Side-chain replacements in an antibody Fv against AbgR

The surface this antibody covers on AbgR, an HTH-type transcriptional regulator from Gammaproteobacteria, runs from hydrophobic residues in the N-terminal loop, across the end of a helix with both polar and aromatic side chains, and into the following loop and strand. All structures and binding outcomes here are computed, with nothing measured at the bench.

Target sequence: MNTIILPKTQHLVVFQEVIKSGSIGSAARQLGLTQPAVSKIINDIESYFGVELIVRKNTGVTLTSAGQTLLAYSESITREMKNMVSEMNTLSFSTVIDVSFGYPSLIGFTFLSQHDQKVQGSVPQSPCLDV

Starting Fv: VH: EVQLVESGAEVKKPGSSVKVSCKASGGTFSDYFFSWVRQAPGQGLEWMGRILPVFNLIRYAQKFQGRVTITADESTSTAYMELSSLRSEDTAVYYCARTDDPDTPGAMGYWGQGTTVTVSS VL: QSALTQPASVSGSLGQSVTISCTGTSSNIGRYDYVSWYQQHPGKAPNLMIYDTKRPSGVSNRFSGSKSGNTASLTISGLQAEDEADYYCSSFASGEPVVFGGGTKLTVL

A model of the two together, with the target as the first chain:
Amino acid sequence: MNTIILPKTQHLVVFQEVIKSGSIGSAARQLGLTQPAVSKIINDIESYFGVELIVRKNTGVTLTSAGQTLLAYSESITREMKNMVSEMNTLSFSTVIDVSFGYPSLIGFTFLSQHDQKVQGSVPQSPCLDV
Amino acid sequence: EVQLVESGAEVKKPGSSVKVSCKASGGTFSDYFFSWVRQAPGQGLEWMGRILPVFNLIRYAQKFQGRVTITADESTSTAYMELSSLRSEDTAVYYCARTDDPDTPGAMGYWGQGTTVTVSS
Amino acid sequence: QSALTQPASVSGSLGQSVTISCTGTSSNIGRYDYVSWYQQHPGKAPNLMIYDTKRPSGVSNRFSGSKSGNTASLTISGLQAEDEADYYCSSFASGEPVVFGGGTKLTVL
């Protein structure tokens, strides 16, 4: 059974970087990838959704209407992945049976209260996500 | 062994609708793309649209936008194509096709036997 | 009118090679690597022969696909009588996930 049913999170990060950098070449440099690799990732996302996401021009790229929509969702998804990593970093190694971030439970609240001292903003940039 | 079995031949009057079914067996249903492709007598292949059932991700060819509706029923492993406002030029064989691999949505490795739809007065 | 142009017919002799072209633009074949080729015998459903440059299991190695610029090609070597059929290319195109070429009738002489 093929497990690739959704766009990979790493591919969404590449898409975001292409838009942020304004070109496939600049995104490739920023990500440590080749231009063909970045281009293939964008093409694969477009093929999956069946729509063009970017318009390629001599001077760089711009978004289509579908690309704007995907950008908004991809930013939300990667933000939640970062939040997930940050919250998992606050877990105690010793005794977590049930973890409920942001909602106290009888067990989870008591446990989390003891470890909530760390500043959330000190969690590093988004991890390299391979899904 | 993946098999796609389509519904039987239909004769329709102009202005009516037809709904063709495509029952899949021999594999999982929801995580592959299913396309509808038609072929008028003596003519080439014409893609109509596709669906990925698990996410209800649907795309239609521009020529058929507004007349075609593609759906899927996961509980019966059946894809459907409905074409409305039929004309004589809609007389064709209608194929359903499934991708060989979800990673290649346009590569249709499995085909139904075809459903002949005849539109005449 | 299809966005992908194929010759209406090609012919070749038994045992020889033939190439069927599929010409698009920089916005479809020139951009995407998703060219597929289908063989169709009279009265039968199409059969996938090539996707991208790969062969599905069970397809003879006499069939190969290639792409250069805006043109994809299907090459059939060692022509046999059963290769006589219609051949269609397809590609992802701007605004449409799948577009077929007009088809090529291969006659084996």
């Amino acid at each position: 059974m093929n497990t690739i049913i959704l766009p990979k999170t790493q591919h969404l990060v590449v898409f975001q970087e292409v838009i942020k950098s304004g070109s496939i070449g600049s995104a490739a440099r920023q990500l440590g990838l080749t231009q063909p690799a970045v281009s293939k990732i964008i093409n694969d996302i477009e093929s999956y959704f069946g729509v063009e996401l970017i318009v390629r021009k001599n001077t760089g790229v711009t978004l289509t209407s579908a690309g704007q929509t995907l950008l908004a969702y991809s930013e939300s998804i990667t933000r939640e992945m970062k939040n997930m990593v940050s919250e998992m970093n606050t877990l105690s190694f010793s005794t977590v049976i049930d973890v409920s971030f942001g909602y106290p439970s009888l067990i989870g609240f008591t446990f989390l209260s003891q470890h909530d001292q760390k500043v959330q903003g000190s969690v590093p940039q988004s991890p390299c996500l391979d899904v | 062994e993946v098999q796609l079995v389509e519904s039987g031949a239909e004769v329709k009057k102009p202005g009516s609708s037809v709904k063709v079914s495509c029952k899949a067996s021999g594999g999982t249903f929801s995580d592959y793309f299913f396309s509808w492709v038609r072929q008028a007598p003596g003519q080439g292949l014409e893609w109509m649209g596709r669906i990925l059932p698990v996410f209800n991700l649907i795309r239609y060819a521009q020529k058929f936008q507004g007349r075609v509706t593609i759906t899927a029923d996961e509980s019966t492993s059946t894809a459907y194509m409905e074409l409305s406002s039929l004309r004589s030029e809609d007389t064709a064989v209608y194929y359903c096709a499934r991708t060989d691999d979800p990673d290649t949505p346009g590569a249709m490795g499995y085909w139904g036997q075809g459903t002949t739809v005849t539109v005449s007065s | 009118q299809s966005a992908l142009t194929q010759p209406a017919s090609v012919s070749g002799s038994l045992g020889q090679s033939v190439t069927i072209s599929c010409t698009g633009t920089s916005s479809n074949i020139g951009r995407y690597d998703y060219v597929s080729w289908y063989q169709q015998h009279p009265g039968k459903a199409p059969n996938l022969m090539i996707y991208d440059t790969k062969r599905p299991s069970g397809v003879s190695n006499r069939f190969s696909g290639s792409k250069s610029g805006n043109t994809a090609s299907l090459t059939i070597s060692g022509l046999q009588a059963e290769d006589e059929a219609d051949y269609y290319c397809s590609s992802f195109a701007s605004g449409e996930p799948v577009v077929f070429g007009g088809g090529t009738k291969l006659t084996v002489l």

Numbering is sequential along each chain. Binder residues are marked VH or VL, and unmarked residues belong to the target. Each design is built on, and compared with, the best design so far.

1. VH p.Gly106Leu and VL p.Val98Glu change CDR3 positions that have no steady contact with the target. With them, the binder is expected to bind less tightly. No reliable pose emerges, so contacts cannot explain the loss, though added bulk or charge may disturb the loops.

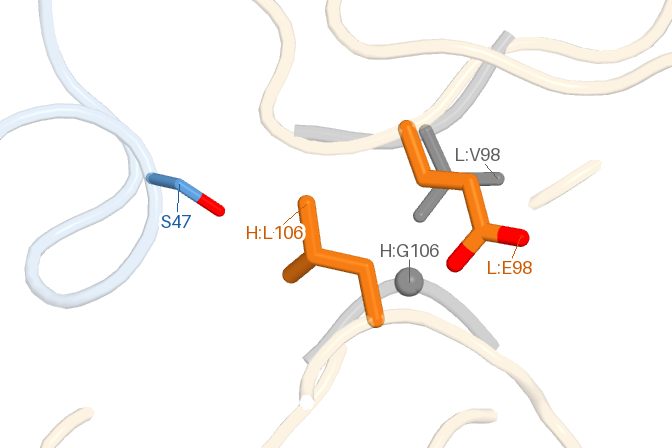
VH p.Gly106Leu and VL p.Val98Glu are overlaid on the earlier pose near Ser47, with old side chains gray, new ones orange and target residues blue. Here and below, any dashes link polar atoms that lie close in one sampled model; the text counts only contacts that most of the models share.

2. VH p.Asp31Trp and VH p.Phe33Val replace CDR-H1 residues resting against Ile5 and Tyr48, respectively. The pair decreases predicted affinity. The binder's placement becomes uncertain; valine may be too short to reach Tyr48, or tryptophan may crowd the N-terminal loop.

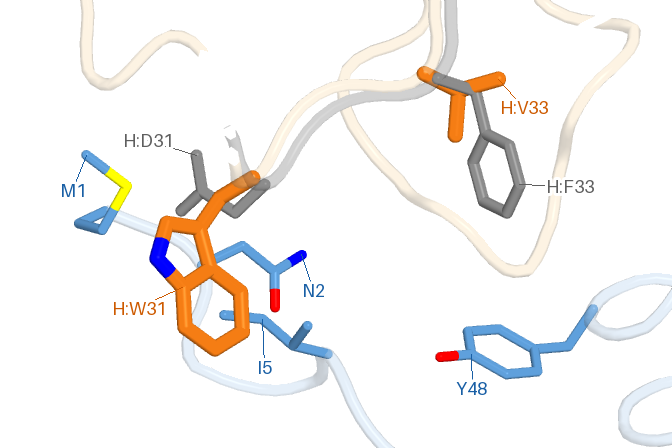
VH p.Asp31Trp and VH p.Phe33Val are overlaid on the earlier pose beside Ile5 and Tyr48.

3. VH p.Arg59Ile replaces an arginine that hydrogen-bonds to the Phe49 backbone and touches Val51. VL p.Tyr34Ser replaces a ring that lies against Asn43 and Ser47 and hydrogen-bonds to Asp44. Predicted binding goes down. The new contacts are unresolved, but isoleucine's side chain cannot donate a hydrogen bond, and serine probably falls short of the helix.

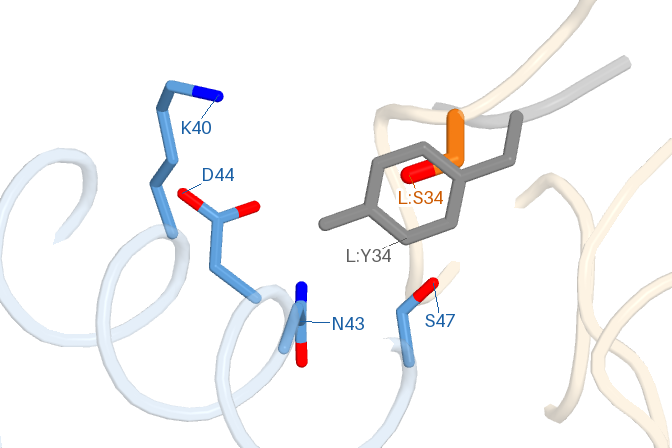
VL p.Tyr34Ser is shown with Asn43, Asp44 and Ser47.

4. VH p.Arg59Gln changes the same partner of Phe49, while VH p.Asp103Met changes a CDR-H3 residue touching Ile4. In the computational screen, they are predicted to weaken binding. There is no dependable pose, though the shorter, neutral glutamine may serve the backbone carbonyl less well than arginine.

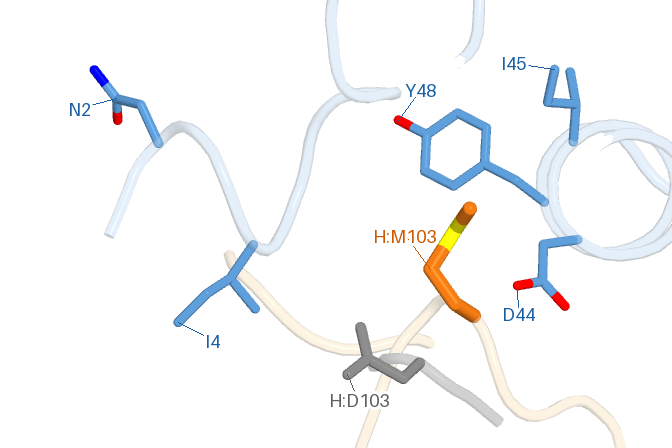
VH p.Asp103Met is shown with Ile4, Asp44 and Tyr48.

5. VH p.Tyr32Thr alters a residue without steady contacts, and VL p.Tyr34Phe removes the hydroxyl that bonds to Asp44. According to the prediction, this makes the binder worse at holding the target. Losing that hydroxyl is a plausible cause, but the pose is uncertain and the VH replacement could also contribute.

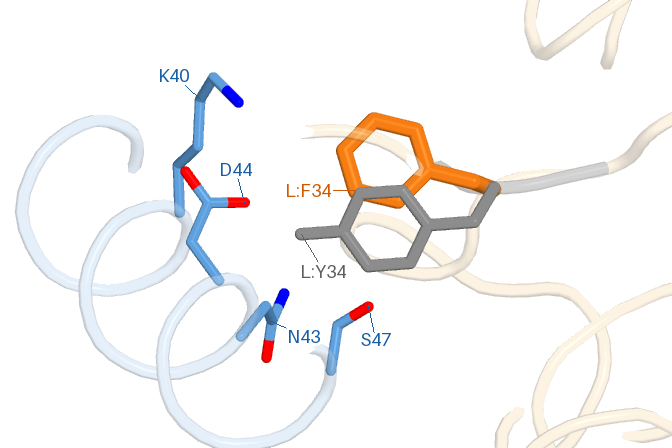
VL p.Tyr34Phe is overlaid on the earlier pose near Asn43, Asp44 and Ser47.

6. VH p.Asp101Gln and VH p.Asp103His remove acidic groups from CDR-H3, the first without a steady partner and the second against Ile4. From what the model says, they likely diminish binding. No trustworthy pose is available to explain why.

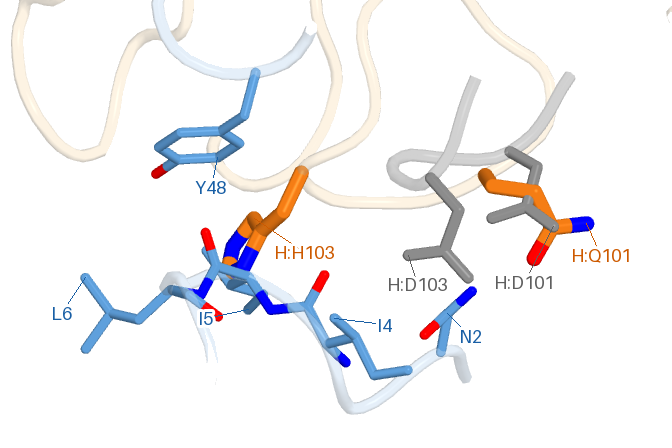
VH p.Asp101Gln and VH p.Asp103His are overlaid on the earlier pose near Ile4, Ile5 and Tyr48.

7. VH p.Pro102Asn replaces a proline that grazes Asn2 and Ile4. VL p.Arg31Gln replaces a CDR-L1 arginine that forms salt bridges with Glu46 and Glu52, bonds to the Ile54 backbone and, through its own backbone, to Asn43, and lies against the like-charged Arg56. The binder is expected to bind less tightly. Its placement is unclear, but lost salt bridges or a floppier CDR-H3 could be responsible.

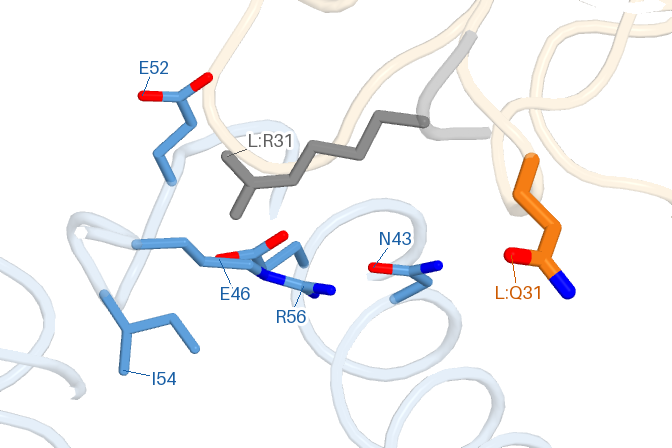
VL p.Arg31Gln is overlaid on the earlier pose among Glu46, Glu52, Ile54 and Arg56.

8. VL p.Arg31Gln again removes the charge facing the glutamates, now with VH p.Asp101Lys at a position lacking steady contacts. The combination decreases predicted affinity and gives no reliable pose. The shared glutamine is a suspect in both losses, although it is never tested alone.

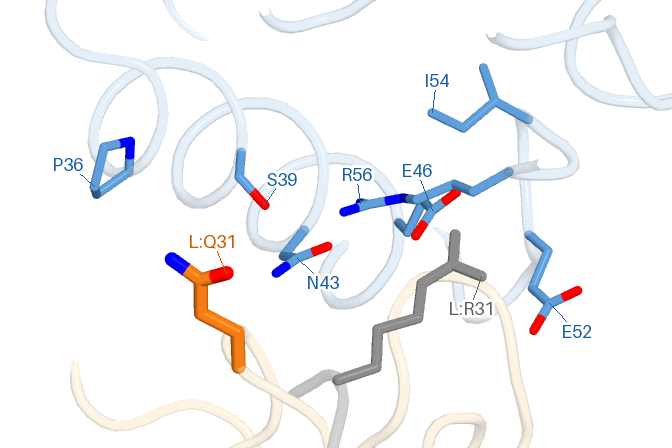
VL p.Arg31Gln is overlaid on the earlier pose near Asn43, Glu46, Glu52 and Arg56.

9. VH p.Asp103Tyr replaces the aspartate beside Ile4, and VL p.Tyr34His replaces the tyrosine meeting Asn43, Asp44 and Ser47. Predicted binding goes up, and both replacements are carried forward in place of the starting residues. VH Tyr103 now lies against Asp44 and Tyr48, while VL His34 still touches Asn43 and hydrogen-bonds to Asp44. VH Asp31 shifts from Ile5 to Asn2, VH Leu52 and VH Pro102 pick up Ile5, and VL Phe92 loses Val51. A neutral ring in CDR-H3 may cover the helix better while histidine preserves the polar contact, but the two effects cannot be separated.

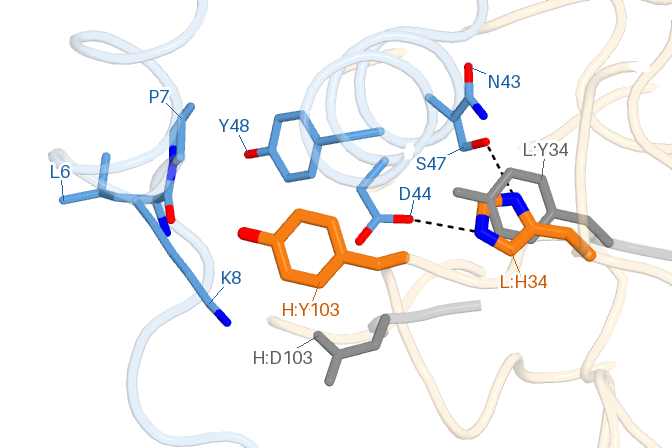
VH p.Asp103Tyr and VL p.Tyr34His are shown with Asn43, Asp44, Ser47 and Tyr48.

10. VH p.Asp31Asn neutralizes the residue now touching Asn2, and VL p.Lys54Thr changes a CDR-L2 position with no steady partner. The pair is predicted to weaken binding. VH Asn31 moves against Ile5, and VL Thr54 remains unengaged. VH Leu57 gains Phe49 and VL His34 gains Ser47, but the losses may outweigh this: VH Tyr32 leaves Asn2, VH Leu52 leaves Ile5, and VH Arg50 drops its bond to the Tyr48 backbone.

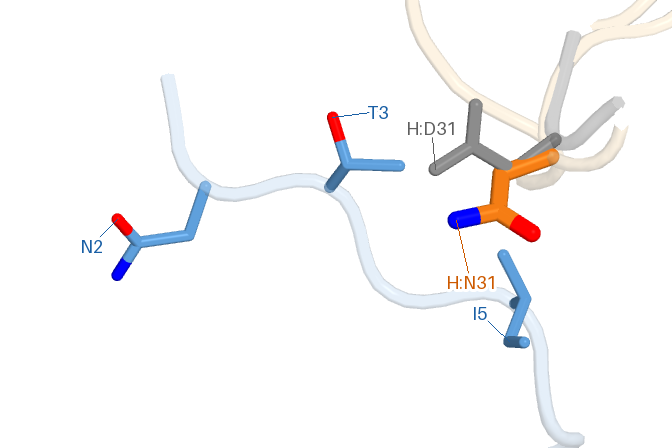
VH p.Asp31Asn is shown with Asn2, Thr3 and Ile5.

11. VH p.Phe55Ile removes a ring touching Ile5 and Leu6, and VL p.Phe92Ser removes one covering Glu46, Ser47 and Gly50. According to the prediction, the binder becomes far worse at holding the target. No convincing pose remains, possibly because the smaller side chains leave both patches poorly covered.

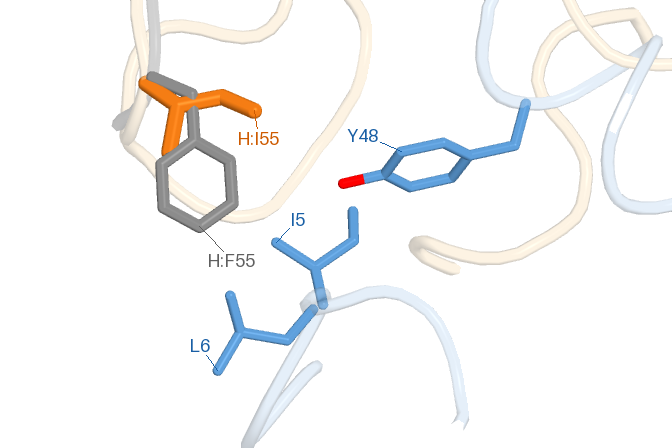
VH p.Phe55Ile is overlaid on the earlier pose beside Ile5, Leu6 and Tyr48.

12. VH p.Asp31Asn, at the Asn2 contact, is paired with VH p.Met108Leu, at a CDR-H3 position without steady contacts. The model says this likely diminishes binding. VH Asn31 bonds to the Thr3 backbone, and VH Leu108 finds no lasting partner. VH Tyr103 trades Asp44 and Tyr48 for Ile5, and that retreat from the helix may explain the loss.

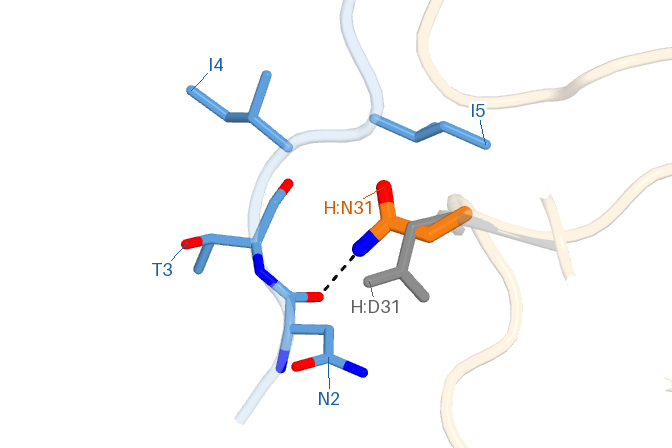
VH p.Asp31Asn is shown with Asn2, Thr3, Ile4 and Ile5.

13. VH p.Asp31Asn, at the same Asn2 contact, is paired with VH p.Thr99Ser, at another CDR-H3 position without steady contacts. The binder is expected to bind far more tightly, and both replacements are kept. VH Asn31 hydrogen-bonds to the backbones of Thr3 and Ile5 and rests against Ile5. VH Val54 gains Ile4 and VH Phe55 gains Ile4 and Pro7, although the contacts lost in design 10 are lost here too. VH Ser99 has no steady target contact, but its smaller size may let the loops settle against the N-terminal segment. Given designs 10 and 12, any benefit from asparagine seems to depend on what accompanies it.

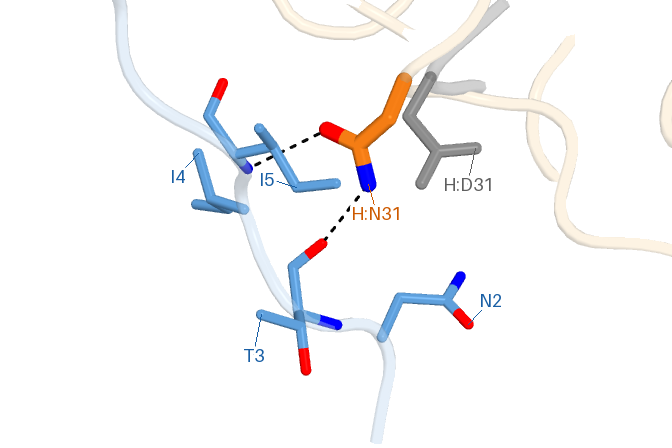
VH p.Asp31Asn is shown beside Asn2, Thr3, Ile4 and Ile5.

14. VH p.Val54Leu enlarges a residue touching Ile4, and VL p.Arg31Glu reverses the charge paired with Glu46 and Glu52. The change greatly decreases predicted affinity. The pose is unresolved; repulsion between glutamates is a likely cause, though leucine could also crowd Ile4.

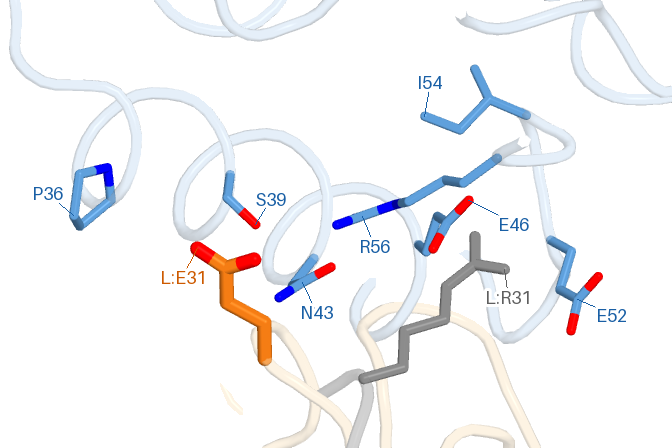
VL p.Arg31Glu is overlaid on the earlier pose among Glu46, Glu52 and Arg56.

15. VL p.Arg31Glu makes the same reversal, while VL p.Tyr32Leu removes a ring that touches Asn43 and Glu46 and hydrogen-bonds to the latter. Predicted binding goes down sharply. With no reliable pose the reason is an inference, but Glu46 would lose polar partners and face a like charge.

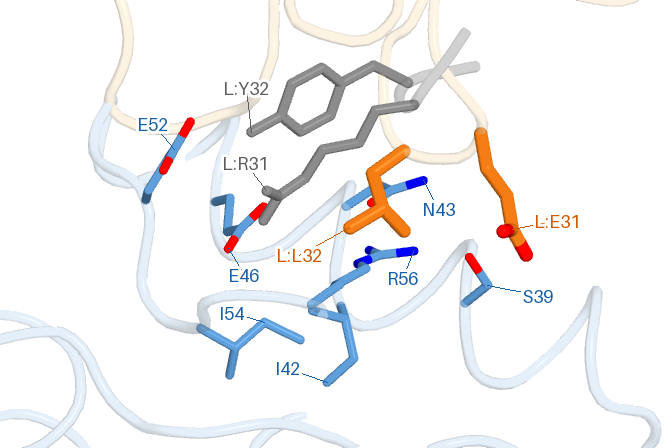
VL p.Arg31Glu and VL p.Tyr32Leu are overlaid on the earlier pose near Asn43, Glu46 and Glu52.

The best overall is design 13, carrying VH p.Asp31Asn, VH p.Thr99Ser, VH p.Asp103Tyr and VL p.Tyr34His. It is predicted to bind far better than the start, with moderate confidence in the modelled interface.

Final Fv: VH: EVQLVESGAEVKKPGSSVKVSCKASGGTFSNYFFSWVRQAPGQGLEWMGRILPVFNLIRYAQKFQGRVTITADESTSTAYMELSSLRSEDTAVYYCARSDDPYTPGAMGYWGQGTTVTVSS VL: QSALTQPASVSGSLGQSVTISCTGTSSNIGRYDHVSWYQQHPGKAPNLMIYDTKRPSGVSNRFSGSKSGNTASLTISGLQAEDEADYYCSSFASGEPVVFGGGTKLTVL

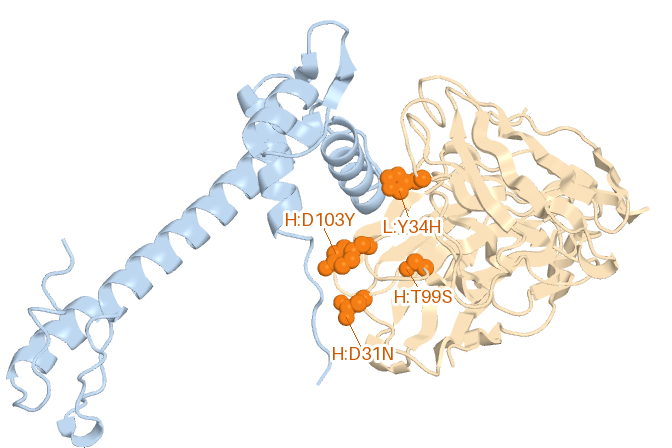
The final complex shows the target in pale blue, the binder in pale orange and the side chains that differ from the start as orange spheres.

So what does AbgR want from a binder? Along its N-terminal loop, the predictions favor a neutral backbone-bonding amide at VH Asn31, together with the small VH Ser99, and hydrophobic cover from VH Val54, VH Phe55 and VH Pro102. The aromatic VH Tyr103 spans this loop and Tyr48, and bonds to the Leu6 backbone. At the helix end, the model places the hydrophobic VH Phe33, VH Leu52, VH Leu57 and VL Phe92 against the surface, with VH Arg50 and VH Arg59 donating hydrogen bonds to the backbone.

On the acidic side, the predictions favor a positive VL Arg31 facing Glu46 and Glu52, hydroxyls at VL Tyr32 and VL Ser94, and a ring that can hydrogen-bond to Asp44, as VL His34 does. They disfavor designs that neutralize or reverse VL Arg31, replace VH Arg59, or trade interface aromatics for smaller, nonaromatic side chains. Because every design changes two residues, each single-position preference remains an inference.